# Shaping a minibinder against a plant ferroxidase

The target was a ferroxidase from flowering plants (Mesangiospermae), possibly a single domain of it, and the binder was a helical miniprotein of 71 residues.

Target sequence: MFPTFPLTLQNQVLTLRLGELGTYVVNKQAPNRQIWLSSPVSGPSRFDWDAPTNCWIYRRTGANLVELLEKEIGELCGTPVELS

Starting design: QLNDAEFWESVSFNEILAGMAYGLAVGINRALRRAGRADRSSLFSREDIYRQSGMSPERARELARRLFRRR

Backbone model:
Amino acid sequence: MFPTFPLTLQNQVLTLRLGELGTYVVNKQAPNRQIWLSSPVSGPSRFDWDAPTNCWIYRRTGANLVELLEKEIGELCGTPVELS
Amino acid sequence: QLNDAEFWESVSFNEILAGMAYGLAVGINRALRRAGRADRSSLFSREDIYRQSGMSPERARELARRLFRRR
């Protein structure tokens, strides 16, 4: 069972709490327009908007933000998650 | 697509985070409902997102669509 406040947005920080499964933290790095993710599964990552592909990409690895979240949260929760 | 680039220039980063929160709430709640695990205490509240962001439901939905859209 998840805690009472599983998803909060405060002080420009988004927190997704999954109880014992871990906590995702998402924020921005001003002024670079990056989305920074701290994942309990894969650790820290940084995503840039990639106009040619219309998605948020972690340039070091080529990871797609949406695919990463779907895969990891689906695995943590034990059921497929589709965010789009 | 350039319209997407123009859209992101018009959106504050706090709005981006709110759109992400909306999309996560919708997507995870849907998955939990499909798995038969959606009771009231386990669902993510979309109302908290509106309250924290001051954003309308329509704008939050649009931001989430653009954040999580696949091409």

The binder's second helix lay across a largely hydrophobic surface, setting L17, M20, A21, L24 and I28 against target residues including L7, L9, L14, L16, V26, I73 and L83. In the first helix, W8 met target W49. Near the other end of the chain, R70 formed a salt bridge with target E70.

All structures and binding effects described here are model predictions, and experiments might show otherwise. Every mutation was made in the binder.

## Trial 1: D39L and R70K

Predicted binding was essentially unchanged by D39L and R70K, and the starting design was retained. Loop position 39 had no lasting contact with the target in either form. K70 gave up arginine's hydrogen bond to target S84, but kept the salt bridge with target E70 and touched target V66. Preserving the positive charge may have been enough.

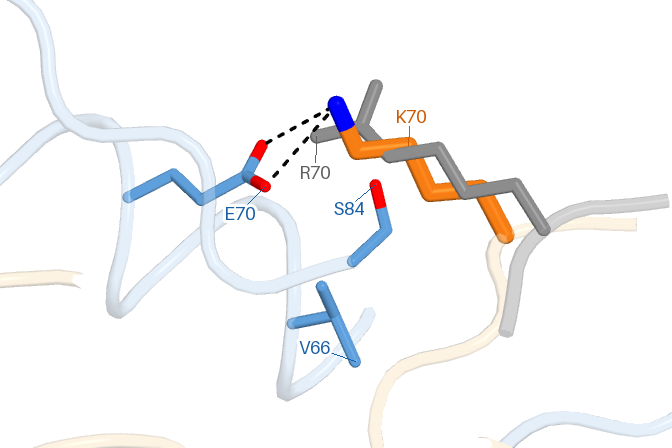
R70K is shown with target V66, E70 and S84, with the old side chain gray, the new one orange and target residues blue. In every panel, a dashed line is a polar contact in that particular model; only those that persist from model to model count as bonds in the text.

## Trial 2: L24I and R70N

With L24I and R70N, the design came out behind the start in the prediction. I24 stayed against target L83 and also reached target L7. The short, neutral N70 lost both the salt bridge and the hydrogen bond. Since lysine had been tolerated, the missing charge was a plausible cause, although isoleucine also suits a helix less well than leucine.

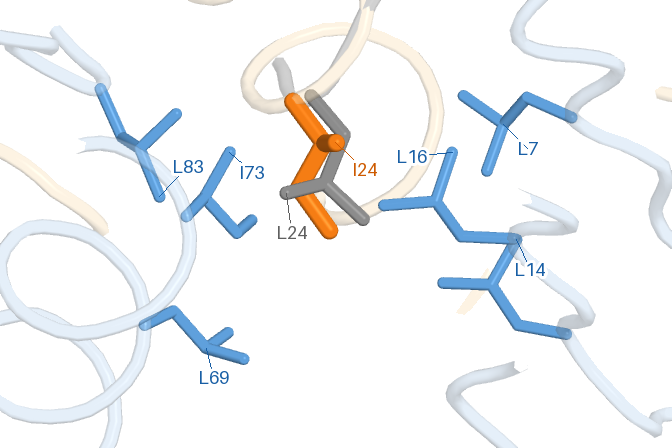
L24I is shown among target L7, L14, L16, L69, I73 and L83.

## Trial 3: F13D and A31Y

F13D and A31Y together were predicted to be harmful. In the second helix, F13 had rested against target K28 and R33, whose long side chains offer nonpolar surface to a ring. D13 gained a salt bridge with target K28 but lost R33, perhaps a poor trade. Y31 met target V81, as alanine had, without finding new partners.

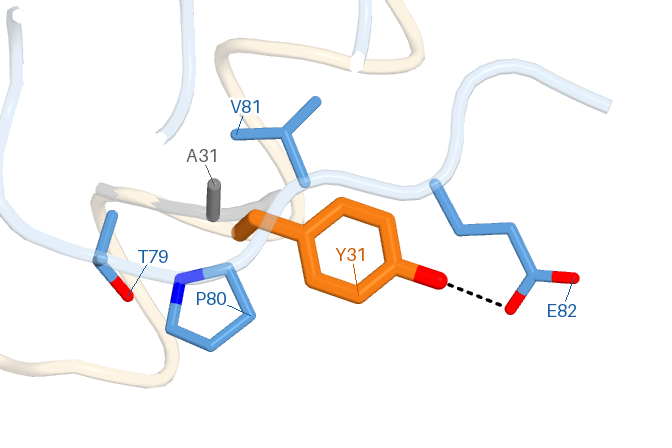
A31Y is shown beside target T79, P80, V81 and E82.

## Trial 4: R34Y and R37H

Predicted binding was reduced by R34Y and R37H. The arginines, late in the second helix and just beyond it, had formed hydrogen bonds to the backbone of target P80 and C77, respectively. Arginine's reach and hydrogen-bond donors suit exposed backbone carbonyls. Neither replacement held a contact, and either loss could have mattered.

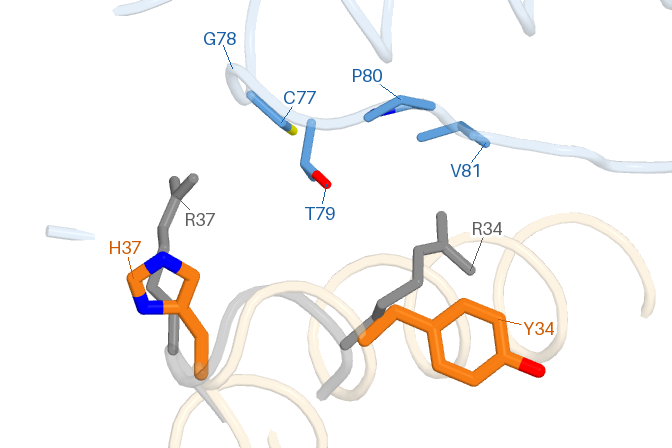
R37H and R34Y are shown along target C77, G78, T79, P80 and V81.

## Trial 5: E9A and N14I

E9A and N14I were predicted to be harmless, but brought no advantage and were not kept. Position 9 in the first helix engaged the target neither before nor after. I14 settled against target L9 and Q12, which asparagine had only grazed. Elsewhere, binder F44 and F68 each lost a contact, possibly offsetting that gain.

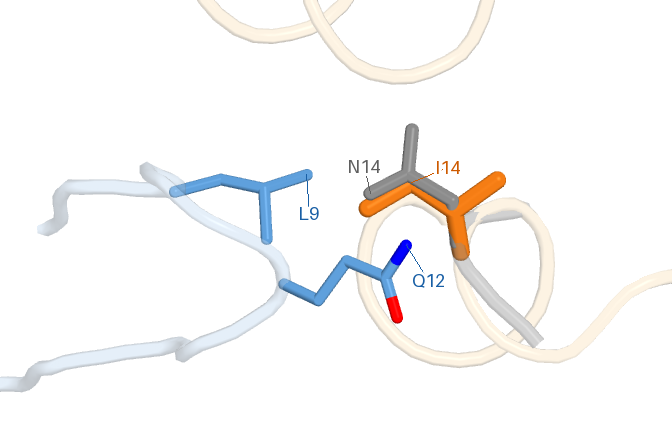
N14I is shown next to target L9 and Q12.

## Trial 6: D4N, L17G and R37E

The predicted effect of D4N, L17G and R37E was negative. N4 preserved the hydrogen bond to target N54 and added contact with target W49. L17 had covered target L9, Q12, V26 and N27, a patch that glycine, with no side chain, could not fill. E37 lost the bond to the backbone of target C77. Both losses were plausible contributors.

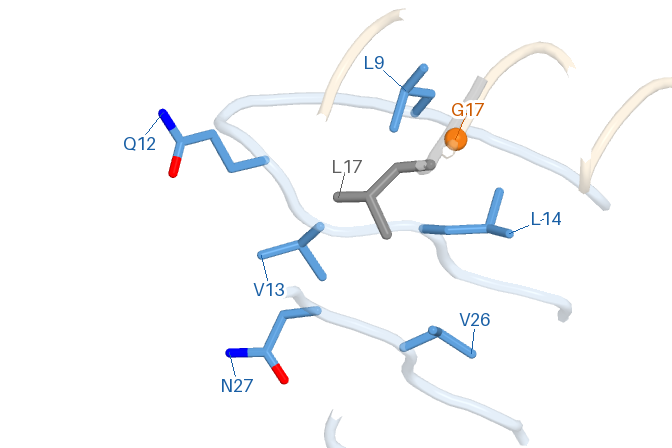
L17G is shown with target L9, Q12, V13, L14, V26 and N27.

## Trial 7: W8L, R40P and L67V

W8L, R40P and L67V left predicted binding about the same, so the start remained the best design so far. L8 still met target W49 and also touched target W56, suggesting that a large ring was unnecessary there. V67, in the fourth helix, lost leucine's contact with target W56. Loop position 40 had no persistent partner in either form.

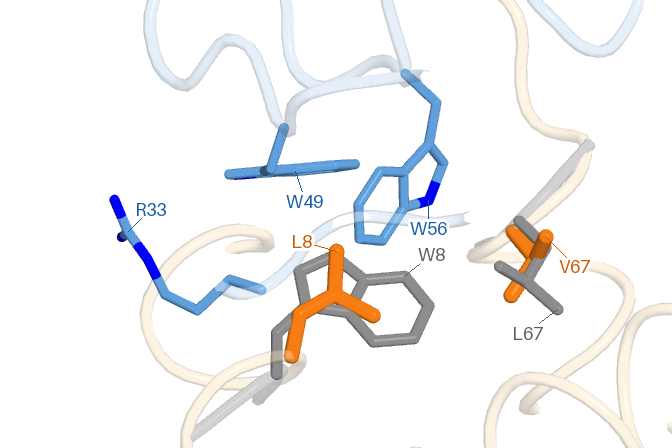
W8L and L67V are shown near target R33, W49 and W56.

## Trial 8: G23V and A35T

Predicted binding was improved by G23V and A35T, and both were carried forward. In the second helix, V23 placed a nonpolar side chain against target L83, which glycine had scarcely reached. T35 kept alanine's contact with target T79. Covering the leucine was an appealing explanation, but contacts also shifted at both ends of the binder, and neither mutation was tested alone.

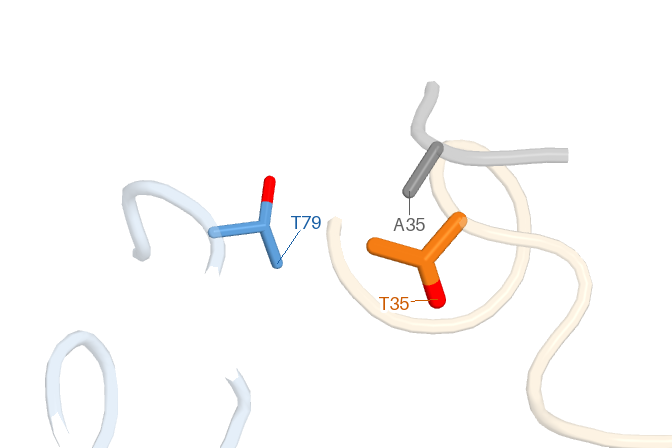
A35T is shown beside target T79.

## Trial 9: W8L, F13W and N14Q

The combination of W8L, F13W and N14Q came out ahead in the prediction and became the best design so far. W13 spread across target K28, R33, Q34, I35 and W56, whereas phenylalanine in the preceding design had met Q12, K28 and A30. L8 kept target W49 but relinquished R33 and W56, so the smaller residue may have made room for the new tryptophan. The longer Q14 reached target L9.

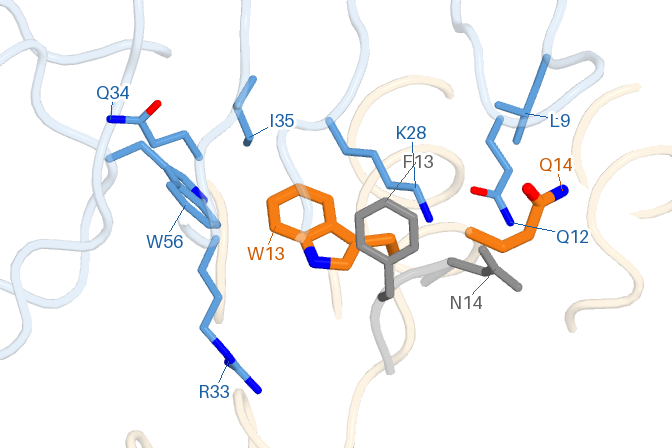
F13W and N14Q are shown with target L9, Q12, K28, R33, Q34, I35 and W56.

## Trial 10: Q14N and R70D

Q14N and R70D reduced predicted binding relative to the trial 9 design. N14 only brushed target L9. D70 lost the salt bridge to target E70 and the hydrogen bond to target S84, while binder R69 and R71 lost their backbone hydrogen bonds to the target. An acidic residue probably suited the neighborhood of target E67 and E70 poorly, consistent with the earlier changes at this position.

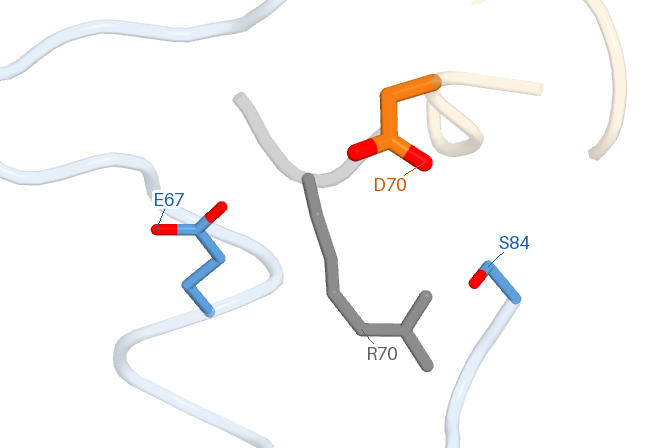
R70D is shown with target E67 and S84, with the old binder laid onto the new pose.

## Trial 11: G27A, T35A and D39S

Together, G27A, T35A and D39S were predicted to be harmful. A27, in the second helix, gained contact with target L83, A35 still met target T79, and position 39 remained unengaged. These contacts did not explain the decline. Indirect effects may have contributed, as binder L24 parted from target L16 and binder F68 from target L65.

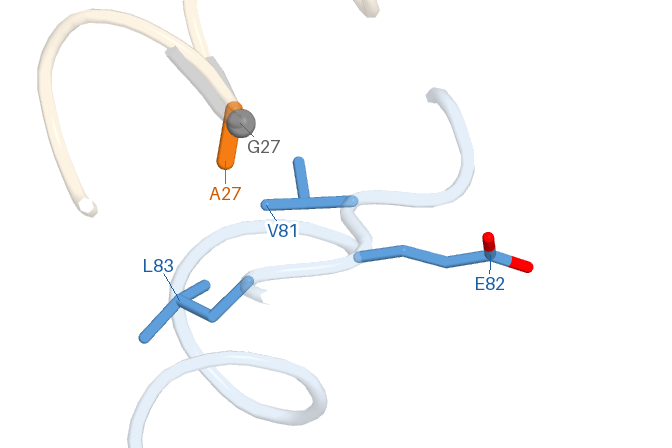
G27A is shown beside target V81, E82 and L83.

## Trial 12: M20K and F68Y

Predicted binding was greatly reduced by M20K and F68Y. M20 had nestled among target L14, V26 and L65, and F68 had rested against target W56 and L65. The mutant could not be placed reliably, so its contacts were unknown. Burying a charge among hydrocarbon side chains is costly, which made lysine the likelier culprit, though tyrosine's hydroxyl might also have interfered.

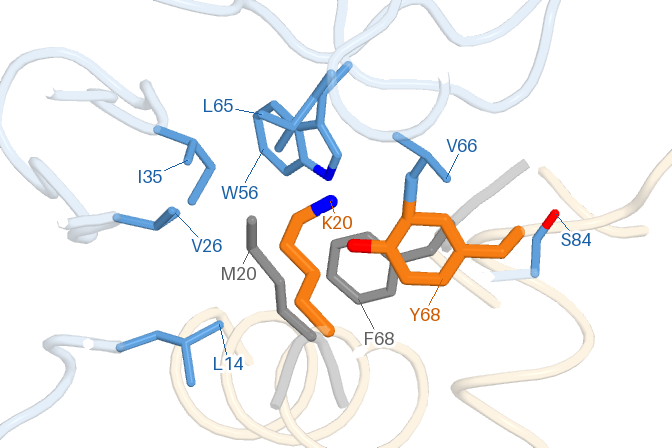
M20K and F68Y are shown with target L14, V26, I35, W56, L65, V66 and S84.

## Trial 13: D4E and L43P

D4E and L43P made little difference to predicted binding and were set aside. E4 remained against target N54 without aspartate's hydrogen bond, and P43 gave up leucine's loop contact with target F2. Both interactions appeared dispensable.

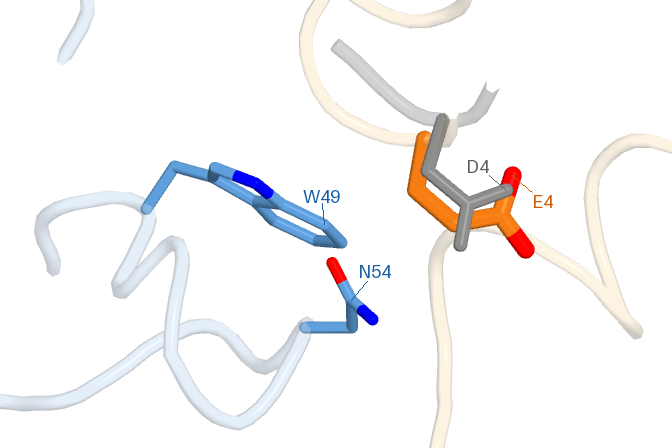
D4E is shown near target W49 and N54.

## Trial 14: G27A, L32W and L67V

With G27A, L32W and L67V, the design came out far behind in the prediction. A27 again touched target L83, and V67 kept a backbone hydrogen bond to target W56 while losing W49. W32 reached target F5, but its helix neighbors A21, L24 and A31 lost contact with target L7, L16 and V81, respectively. The bulky ring may have unseated the helix, although G27A had also accompanied an earlier decline.

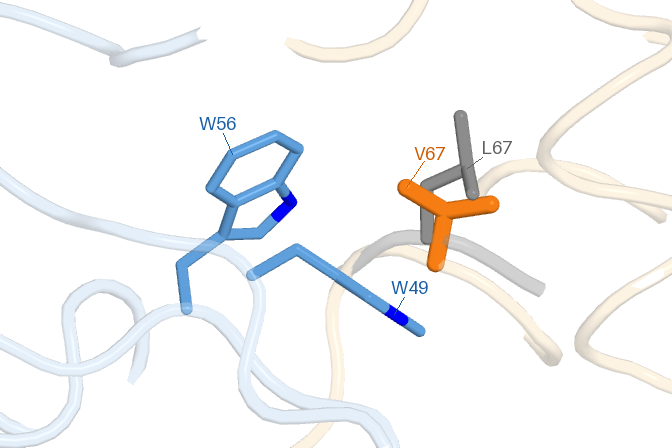
L67V is shown beside target W49 and W56.

## Trial 15: L8V, R34M and L43V

The predicted effect of L8V, R34M and L43V was neutral, and none was kept. V8 and V43 preserved the contacts with target W49 and F2, respectively. M34 lost the hydrogen bond to the backbone of target P80 at no evident cost. In hindsight, this pointed toward R37H as the more damaging mutation in trial 4.

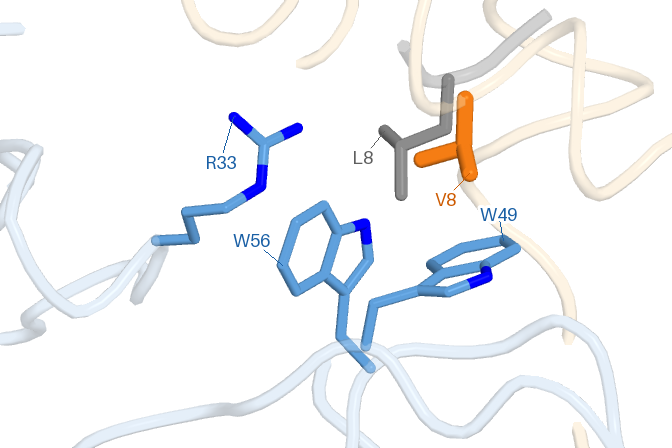
L8V is shown with target R33, W49 and W56.

## Trial 16: L8W, W13P and M20F

L8W, W13P and M20F reduced predicted binding. P13 shed tryptophan's broad contacts, and proline can also distort a helix. W8 took over target K28, R33 and W56, while F20 kept methionine's partners and added target L69. These gains apparently failed to compensate, though the separate effect of F20 remained unknown.

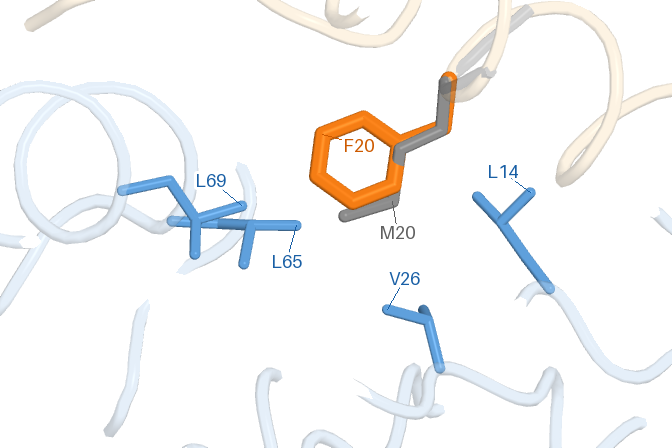
M20F is shown among target L14, V26, L65 and L69.

## What the predictions favored

The best design overall came from trial 9 and carried W8L, F13W, N14Q, G23V and A35T. Its predicted binding was greatly improved over the start, and its interface was modelled with confidence.

Final design: QLNDAEFLESVSWQEILAGMAYVLAVGINRALRRTGRADRSSLFSREDIYRQSGMSPERARELARRLFRRR

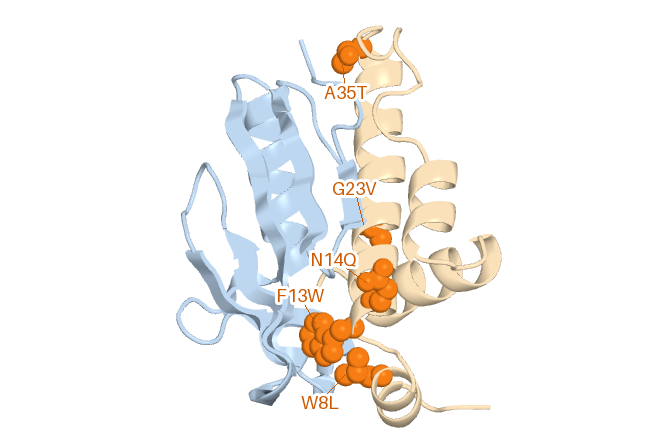
The final complex is shown with the target pale blue, the binder pale orange and the side chains that differ from the start as orange spheres.

The predictions favored a nonpolar face on the binder's second helix: L17 over target L9, M20 among target L14, V26 and L65, and V23 and L24 against target L83, with A21 and I28 continuing the surface. They also favored a large aromatic residue at binder position 13, near target K28, R33 and W56, paired with a modest hydrophobic residue at position 8 against target W49. Q14 and T35 belonged to the improving combinations, but their own contributions were unresolved.

At the edges, the predictions favored a positive side chain at binder position 70 facing target E70, and probably arginine at 37 for the backbone of target C77. Binder positions 4, 9, 34, 39, 40 and 43 appeared more permissive.

The mutations to avoid, all inferred from combinations, were those that put a charge at binder position 20, aspartate or proline at 13, glycine at 17, a bulky ring at 32, or a short neutral or acidic residue at 70, and possibly any side chain at 27.